Substitutions in a minibinder against a Thiotrichaceae DNA-binding domain-containing protein

The target, a DNA-binding domain-containing protein from Thiotrichaceae, or possibly one domain of it: MNATEHYQRTFAAHLRNPALNPPPAGVDPQRMGVYVRLLFNNVEDFLSGCFPVLRSILDNAQWRELVRQFYAEHACQSPYFREIPAEFVQWLTARQAEVRLMAQFPFLLELAHYEWVEVPLLLDDTQVDWAAVNSDGDLLDEPLVLNPVMLLQSYQYPVQTIAPDTLPSEPQPTHLLLLRNREGKVDFVVLNAVTAHLVQLLGETTTAREALLQLAQALQHPDPEQLLGFGMTILQQLHTQQVILGTSAHRQ

The starting binder, 67 residues long: DDDDDDDDEEIREFLSRFLGSQVGDYILFLMDNGISRSNIINILEQLLEYDPDDEEAKEILAEFRRR

Structure prediction before any mutation:
């Protein structure tokens, strides 16, 4: 490695974590401090855009404290800017015991995760072959086509309701099904625990009838035929919500 | 964006004229770390507020604004 490459690597290391990495020799400390400050402000502004609800519930000092802790610790690992929102959530997951604000806001990690989790779905380039989907099929007895861009996520807190004037004081188990709709937006569908279990089974079975009978067995339901009746209503709702796109169109 | 990879290579070639300068190395670092052109322009404007006589920053800012 030549002297130019060594200088540049030292310069970059200092920018990423000025507390742990000294600046290159011969640089003006005041000007180096400006570079560090401007980079930090850019990261702070970027994270504010990625986590707008989290930003809104913290005052300016709290937000800067959180971002500064992340920036100092993250700069030692992987600085790739486009991955910063995912890395913020990963950092918070790994370091939550060391984040002072978690005591005041025990939902903080789950809220951050919730605000980030739609991004992979927005970026997924999976295309639906609509010619293979029958929108008028028998949702109970024909093989279902499920939305290929969806994610079932469970939280201890009702993160979808959090706002500056609505801070949960207690855990409330929450099940969210995220999906990318036909308009290319991510919808969040709130499910109760039974419906969340049904959605998992729909992905594992050939027909919804099979999924509902497995659900009835798992619940030890005394009247499986009654559950099929309720299930049909739920299947119609899931179809309207684009969780179920329709049934498989087969050629004969 | 459009054909940003080609523009990025041209901007990096332009920045090679400023290797060894602090501002040149800083802007290259920002590009290498995926900071957007609009944010780099904003950062250059703030650098010029701090040091209005930084002729290298002025040249670099002018190049980014052309694109």
């Amino acid at each position: 490695m030549n002297a130019t490459e060594h200088y540049q690597r030292t310069f970059a290391a200092h920018l990423r974590n000025p507390a742990l990495n000294p600046p290159p020799a011969g640089v003006d400390p005041q000007r180096m401090g400006v570079y560090v400050r401007l980079l930090f402000n850019n990261v702070e502004d970027f994270l504010s855009g990625c986590f707008p609800v989290l930003r809104s519930i913290l005052d300016n000092a709290q937000w800067r404290e959180l971002v500064r802790q992340f920036y100092a610790e993250h700069a030692c690992q992987s600085p790739y800017f486009r991955e910063i929102p995912a890395e913020f959530v990963q950092w918070l997951t790994a370091r939550q015991a060391e984040v002072r604000l978690m005591a005041q806001f025990p939902f903080l990690l789950e809220l951050a995760h919730y605000e980030w989790v739609e991004v992979p779905l927005l970026l997924d380039d999976t295309q639906v072959d609509w010619a293979a989907v029958n929108s008028d099929g028998d949702l109970l007895d024909e093989p279902l086509v499920l939305n290929p861009v969806m994610l079932l996520q469970s939280y201890q807190y009702p993160v979808q309701t959090i706002a500056p004037d609505t801070l949960p004081s207690e855990p409330q188990p929450t099940h969210l099904l995220l999906l990318r709709n036909r308009e290319g937006k991510v919808d969040f569908v709130v499910l109760n625990a039974v419906t969340a279990h049904l959605v998992q089974l729909l992905g594992e079975t050939t027909t919804a009838r099979e999924a509902l009978l497995q659900l009835a067995q798992a619940l030890q339901h005394p009247d499986p035929e009654q559950l099929l009746g309720f299930g049909m209503t739920i299947l119609q709702q899931l179809h309207t919500q684009q969780v179920i796109l329709g049934t498989s169109a087969h050629r004969q | 964006d459009d054909d940003d990879d080609d523009d990025d290579e041209e901007i990096r070639e332009f920045l090679s004229r400023f290797l060894g300068s602090q501002v040149g190395d800083y802007i290259l670092f920002l590009m290498d770390n995926g900071i957007s052109r609009s944010n780099i322009i904003n950062i250059l404007e703030q650098l010029l507020e701090y040091d209005p006589d930084d002729e290298e920053a002025k040249e670099i800012l002018a190049e980014f604004r052309r694109r």

The site is mostly helical. The binder's second helix lies against target F11, L15 and Y35 and reaches F81, while its third runs past target N42, L38 and V34. Beyond that helix, binder D51 and D54 form salt bridges with target R31. All structures and binding effects here are computed predictions, with no experimental measurement behind them. Each candidate is made from, and compared with, the best design so far, called the incumbent.

Introducing D25E, G34A and N39R into the binder increases its predicted affinity. In the second helix, D25 packed only on target F11; the longer E25 also reaches Y7 and hydrogen-bonds to Q8. In the third, R39 turns simple packing on target N42 into a hydrogen bond, adding a salt bridge to D45 and contact with F46. Loop residue A34 only grazes the target, and binder Q22 gains a hydrogen bond to the target D28 backbone. Longer reach plausibly helps, though the credit cannot be divided. This candidate becomes the incumbent.

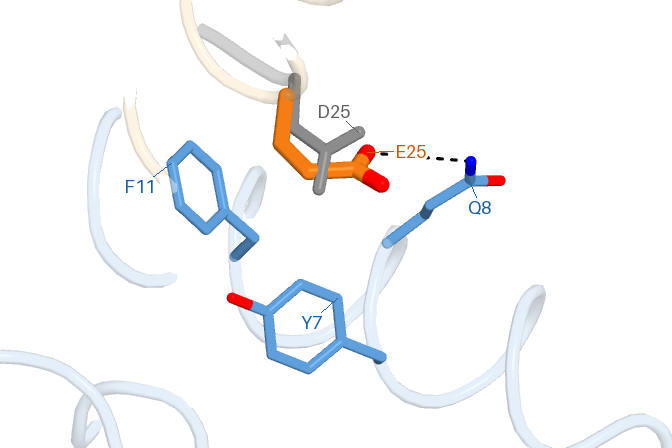
D25E beside target Y7, Q8 and F11, with the old side chain gray, the new one orange and target residues blue. In every panel, a dashed line is a polar contact in that particular model; a bond that most other predictions lack is treated as absent in the text.

The A34Y candidate gives predicted parity. Alanine brushed target F81 and R82, and tyrosine finds no lasting contact, so its ring apparently goes unused. The incumbent stays.

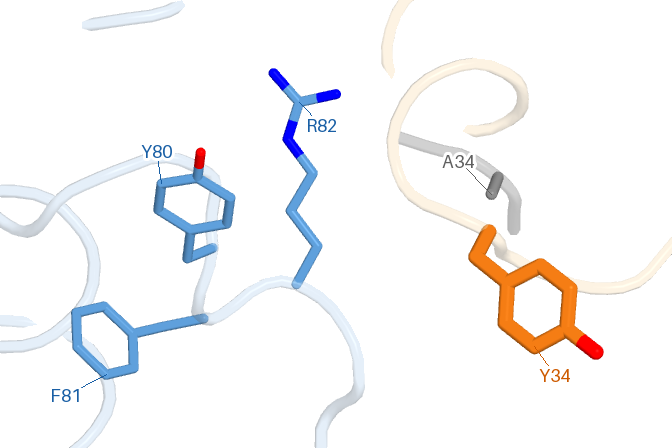
A34Y near target Y80, F81 and R82.

Within the binder, the E25Q and Y26L changes decrease predicted affinity. Q25 keeps the packing but loses the hydrogen bond to target Q8. In the same helix, Y26 packed on target F11, L15 and Y35 and hydrogen-bonded to the backbone at Y35 and L39. Leucine, shorter and without a hydroxyl, retains only the F11 and Y35 packing. Either loss could matter, and neither substitution is kept.

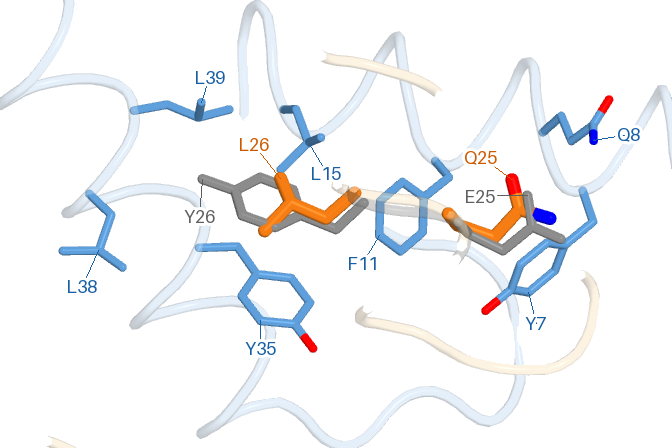
Y26L and E25Q with target Y7, Q8, F11, L15, Y35 and L39.

Introducing L30I and A34P sharply decreases predicted affinity. The candidate cannot be placed on the target with confidence. Both original residues made only glancing contact, L30 with target L39, so lost contacts explain little. A β-branched residue in the second helix or a rigid proline in the loop might disturb the binder's shape. Both are discarded.

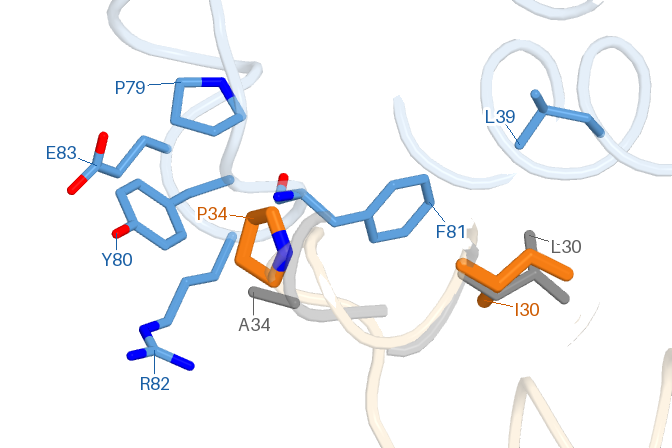
A34P and L30I, laid onto the incumbent's pose, near target L39, Y80, F81 and R82.

Combining R39Y, L47M and D54W brings a large predicted affinity loss. Y39 only skims target N42, giving up arginine's hydrogen bond and salt bridge. M47 packs on target Y35 and L38 as leucine did, while W54 trades the salt bridge with target R31 for packing on R31, V34 and Y35. Aromatic bulk seems a poor replacement for these charge pairs, and the incumbent stands.

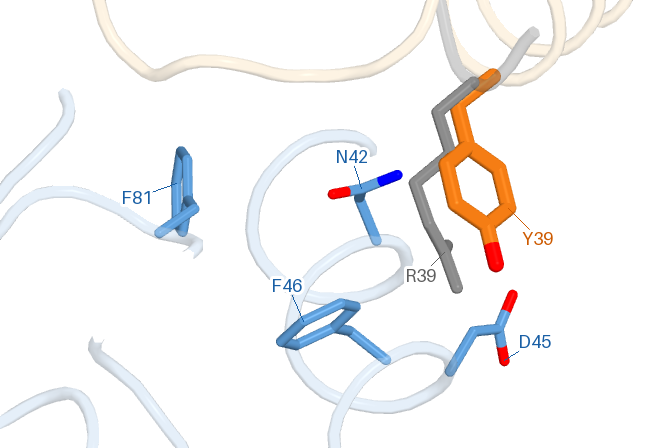
R39Y with target N42, D45, F46 and F81.

The Y26V and D32A changes greatly decrease modelled affinity, leaving no reliable placement on the target. Binder D32 had no steady target contact, so suspicion falls on position 26, where valine is too short to reproduce tyrosine's packing and lacks its hydroxyl. The two are not separated, and both are dropped.

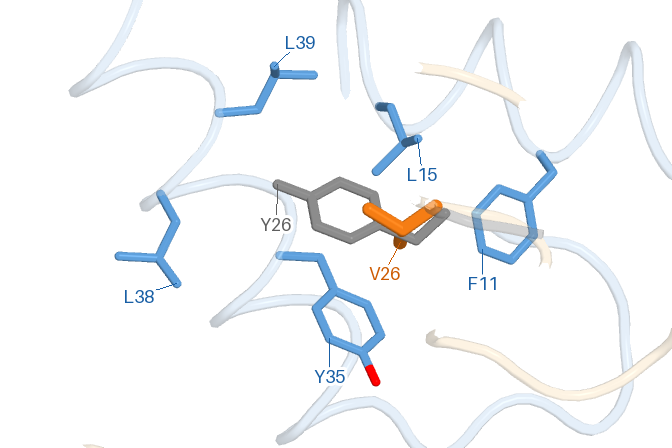
Y26V with target F11, L15, Y35, L38 and L39.

Introducing R39F alone decreases predicted affinity. The ring packs on target N42 and F81 but can neither hydrogen-bond nor pair with D45. New contacts elsewhere, including hydrogen bonds from binder N42 and Q46 to target N42, evidently do not compensate. Arginine stays.

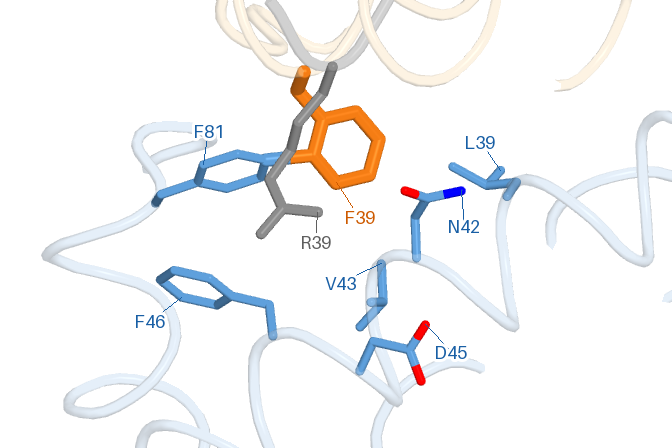
R39F with target N42, D45, F46 and F81.

The candidate with D1Y, L30M and Q46I shows a large predicted loss, and its position on the target is uncertain. Binder D1 had no steady contact, L30 grazed target L39, and Q46 packed on target L38 from the third helix. These modest contacts do not single out a cause. Nothing carries forward.

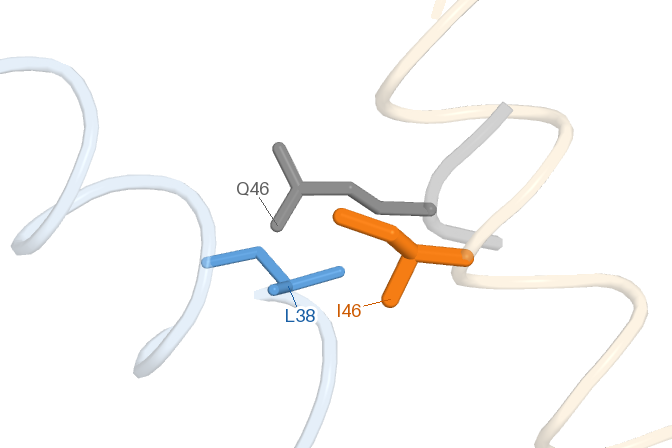
Q46I beside target L38.

Within the binder, Q22N, E25L and R39H together leave predicted affinity about the same. N22, in the second helix, gives up target V27 and D28 for a hydrogen bond to Y7 and packing on F11. L25 keeps glutamate's packing without the bond to target Q8, and H39 merely packs on target N42. Gains at the aromatic patch may offset the lost polar contacts. The incumbent is retained.

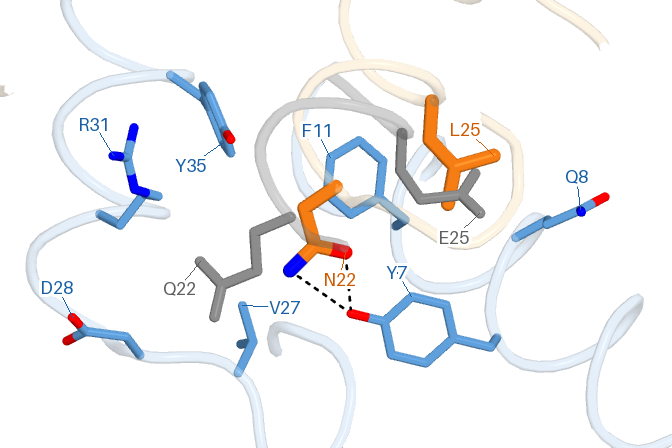
Q22N and E25L with target Y7, Q8, F11, V27, D28 and Y35.

Introducing R39K decreases predicted affinity. Lysine preserves the charge, yet makes only faint contact with target N42 and no salt bridge to D45. Positive charge alone is therefore insufficient; arginine's longer reach and flat, hydrogen-bonding guanidinium group probably matter. The substitution is set aside.

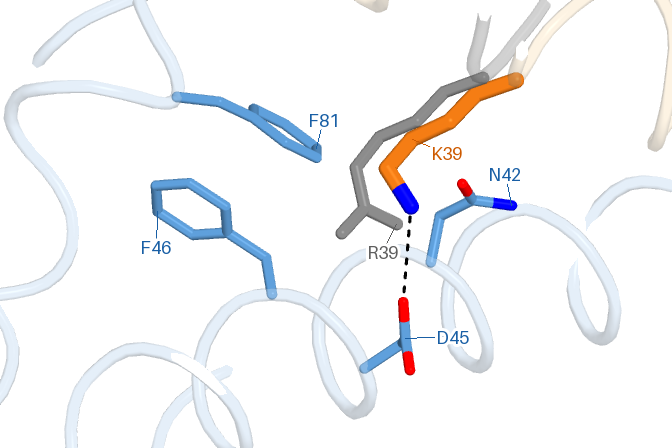
R39K with target N42, D45, F46 and F81.

R39T gives a predicted affinity loss. Threonine packs on target N42 without hydrogen-bonding to it, and seems too short to reach D45 or F46. The incumbent holds.

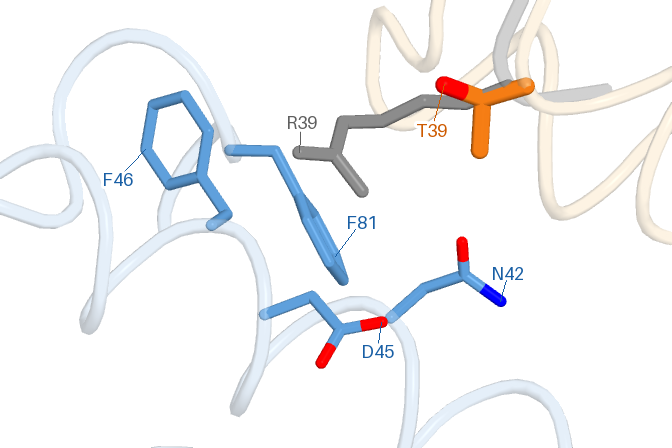
R39T with target N42, D45, F46 and F81.

The A34G, I35V and R39D changes do not appreciably alter predicted affinity. In the loop, G34 has no steady contact, and V35 loses isoleucine's packing on target F81. D39 still hydrogen-bonds to target N42 but cannot pair with D45. The contacts do not explain parity after this charge reversal, which suggests the salt bridge is dispensable in some settings. The incumbent remains.

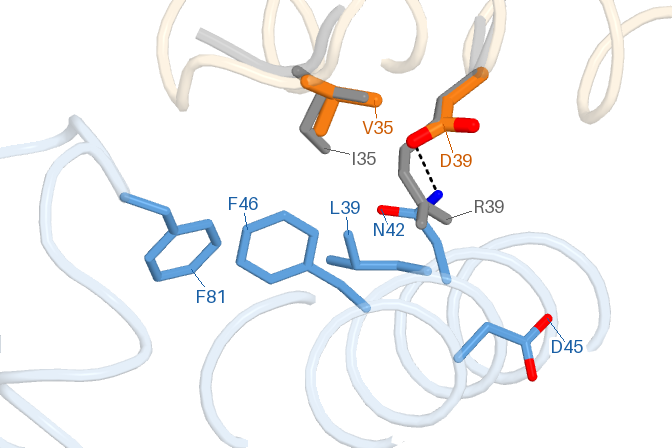
R39D and I35V with target L39, N42, D45, F46 and F81.

Introducing Q22M, Y26M and D32V greatly decreases predicted affinity. M22 spreads its packing to target F11, R31 and M32, and V32 grazes target P79 and Y80. However, M26 loses target L15 and the hydrogen bonds to the backbone, and binder R39 loses its salt bridge. Added hydrophobic contact apparently cannot replace these interactions, so the candidate is dropped.

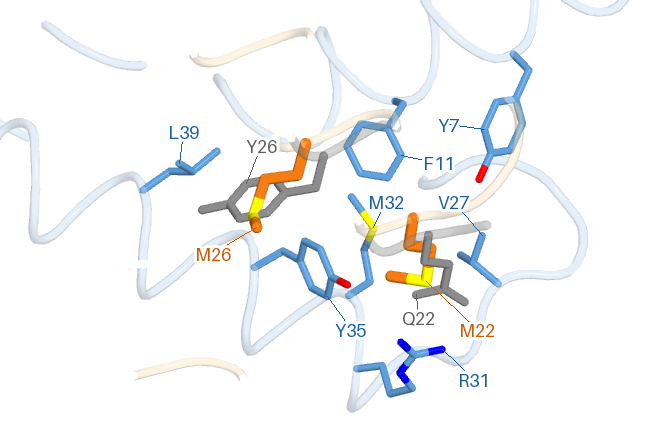
Q22M and Y26M with target F11, V27, R31, M32, Y35 and L39.

Restoring two starting residues, A34G and R39N, gives a predicted loss. G34 makes no steady contact, N39 only packs on target N42, and binder Q22 loses its bond to the target D28 backbone. This suggests that E25 alone does not account for the first candidate's gain. The incumbent is unchanged.

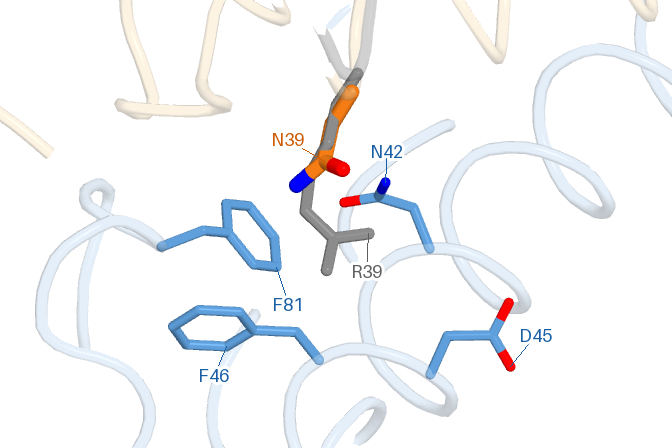
R39N with target N42, D45, F46 and F81.

Within the binder, Q22P and A34E increase predicted affinity. P22 keeps the packing on target V27 and Y35, though not the bond to D28. E34 turns a glancing loop contact into packing on target Y80 and a salt bridge with R82. That charge pair is an attractive explanation, but proline may also help by stiffening the backbone. This candidate becomes the incumbent.

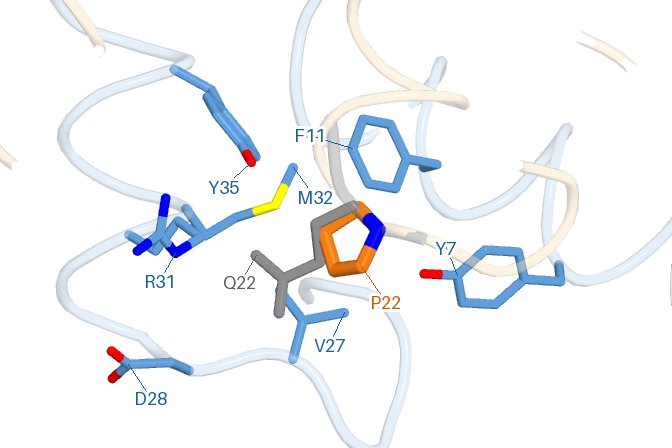
Q22P with target V27, D28 and Y35.

Introducing I43S sharply decreases predicted affinity. In the third helix, isoleucine packed on target N42, and serine hydrogen-bonds to it instead. Meanwhile binder R39 loses its hydrogen bond and salt bridge, and binder Y26 its bond to the target Y35 backbone. Isoleucine's bulk probably holds these neighbours in position, and it is kept.

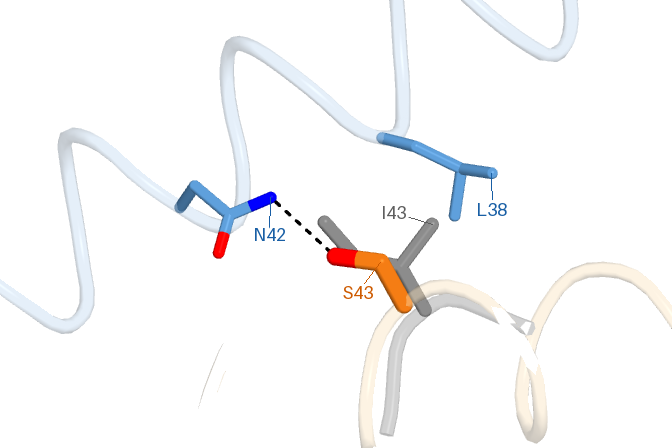
I43S with target L38 and N42.

N33M gives a predicted affinity gain. At the end of the second helix, asparagine packed on target P79. Methionine packs on target L39 and F81 instead, preserving the backbone-to-backbone hydrogen bond with F81. Its flexible, nonpolar side chain likely suits this hydrophobic pair better than an amide does. This candidate takes over as the incumbent.

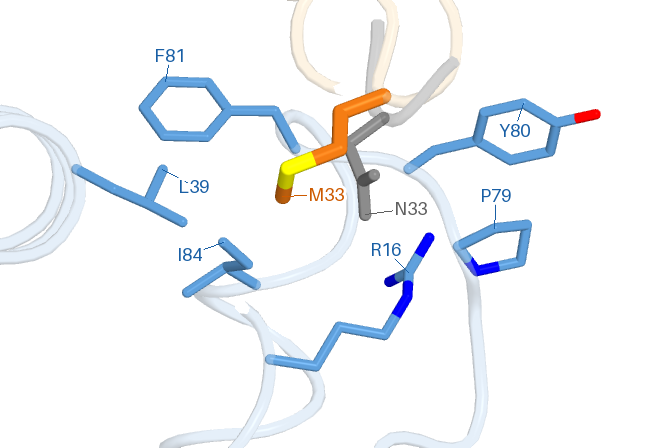
N33M with target L39, P79 and F81.

The F29E, R39A and L47A changes greatly decrease predicted affinity. In the second helix, E29 gains a salt bridge with target R16 but replaces a ring against A12 and L15 with a charge. A39 loses its polar contacts, A47 loses target Y35 and only brushes L38, and binder M33 leaves off packing on target F81. The new charge pair seems unable to repay these combined losses, and the incumbent stays.

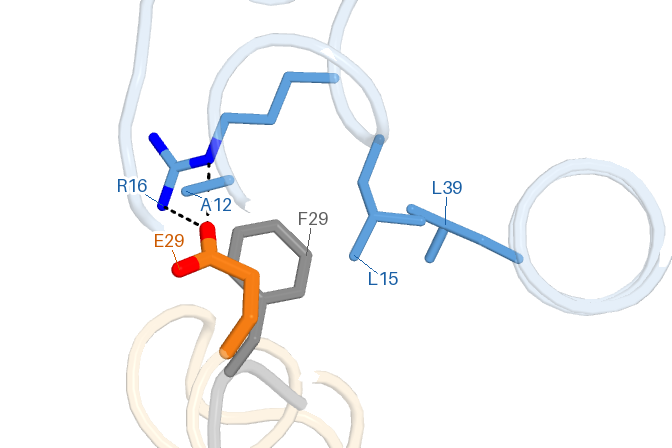
F29E with target A12, L15, R16 and L39.

The best design overall carries Q22P, D25E, N33M, G34E and N39R. It is predicted to bind far better than the start, with a confidently modelled interface: DDDDDDDDEEIREFLSRFLGSPVGEYILFLMDMEISRSRIINILEQLLEYDPDDEEAKEILAEFRRR

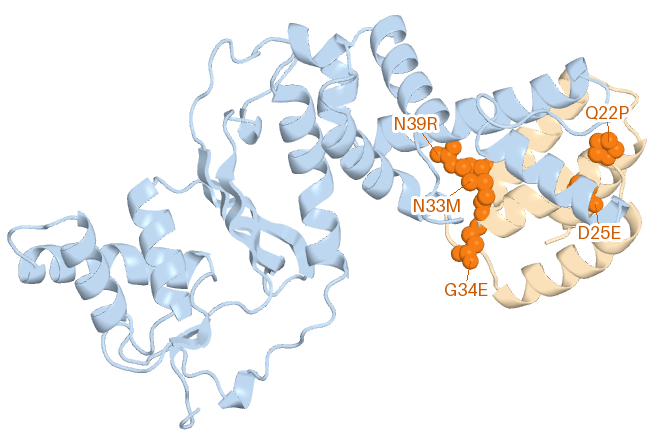
The whole final complex, with the target pale blue, the binder pale orange and side chains that differ from the start as orange spheres.

The predictions favor a hydrophobic centre edged with well-placed polar groups. Binder position 26 appears to want tyrosine, packing on target F11, L15 and Y35 while hydrogen-bonding to the backbone; every replacement fared worse, though always alongside other substitutions. Single substitutions support methionine at 33 against target L39 and F81, isoleucine at 43, and arginine at 39 facing target N42 and D45, although histidine and aspartate at 39 held level in combinations. With less direct evidence, the predictions favor F29 and L47 for packing, P22 against target V27 and Y35, E25 near target Y7 and Q8, and acidic residues at 34 for target R82 and at 51 and 54 for target R31. They discourage shrinking the large packing residues, putting lysine, threonine or phenylalanine at 39, and trading established polar contacts for bulk. Changes at 30 and proline at 34 also warrant caution, having appeared only in candidates with large predicted losses.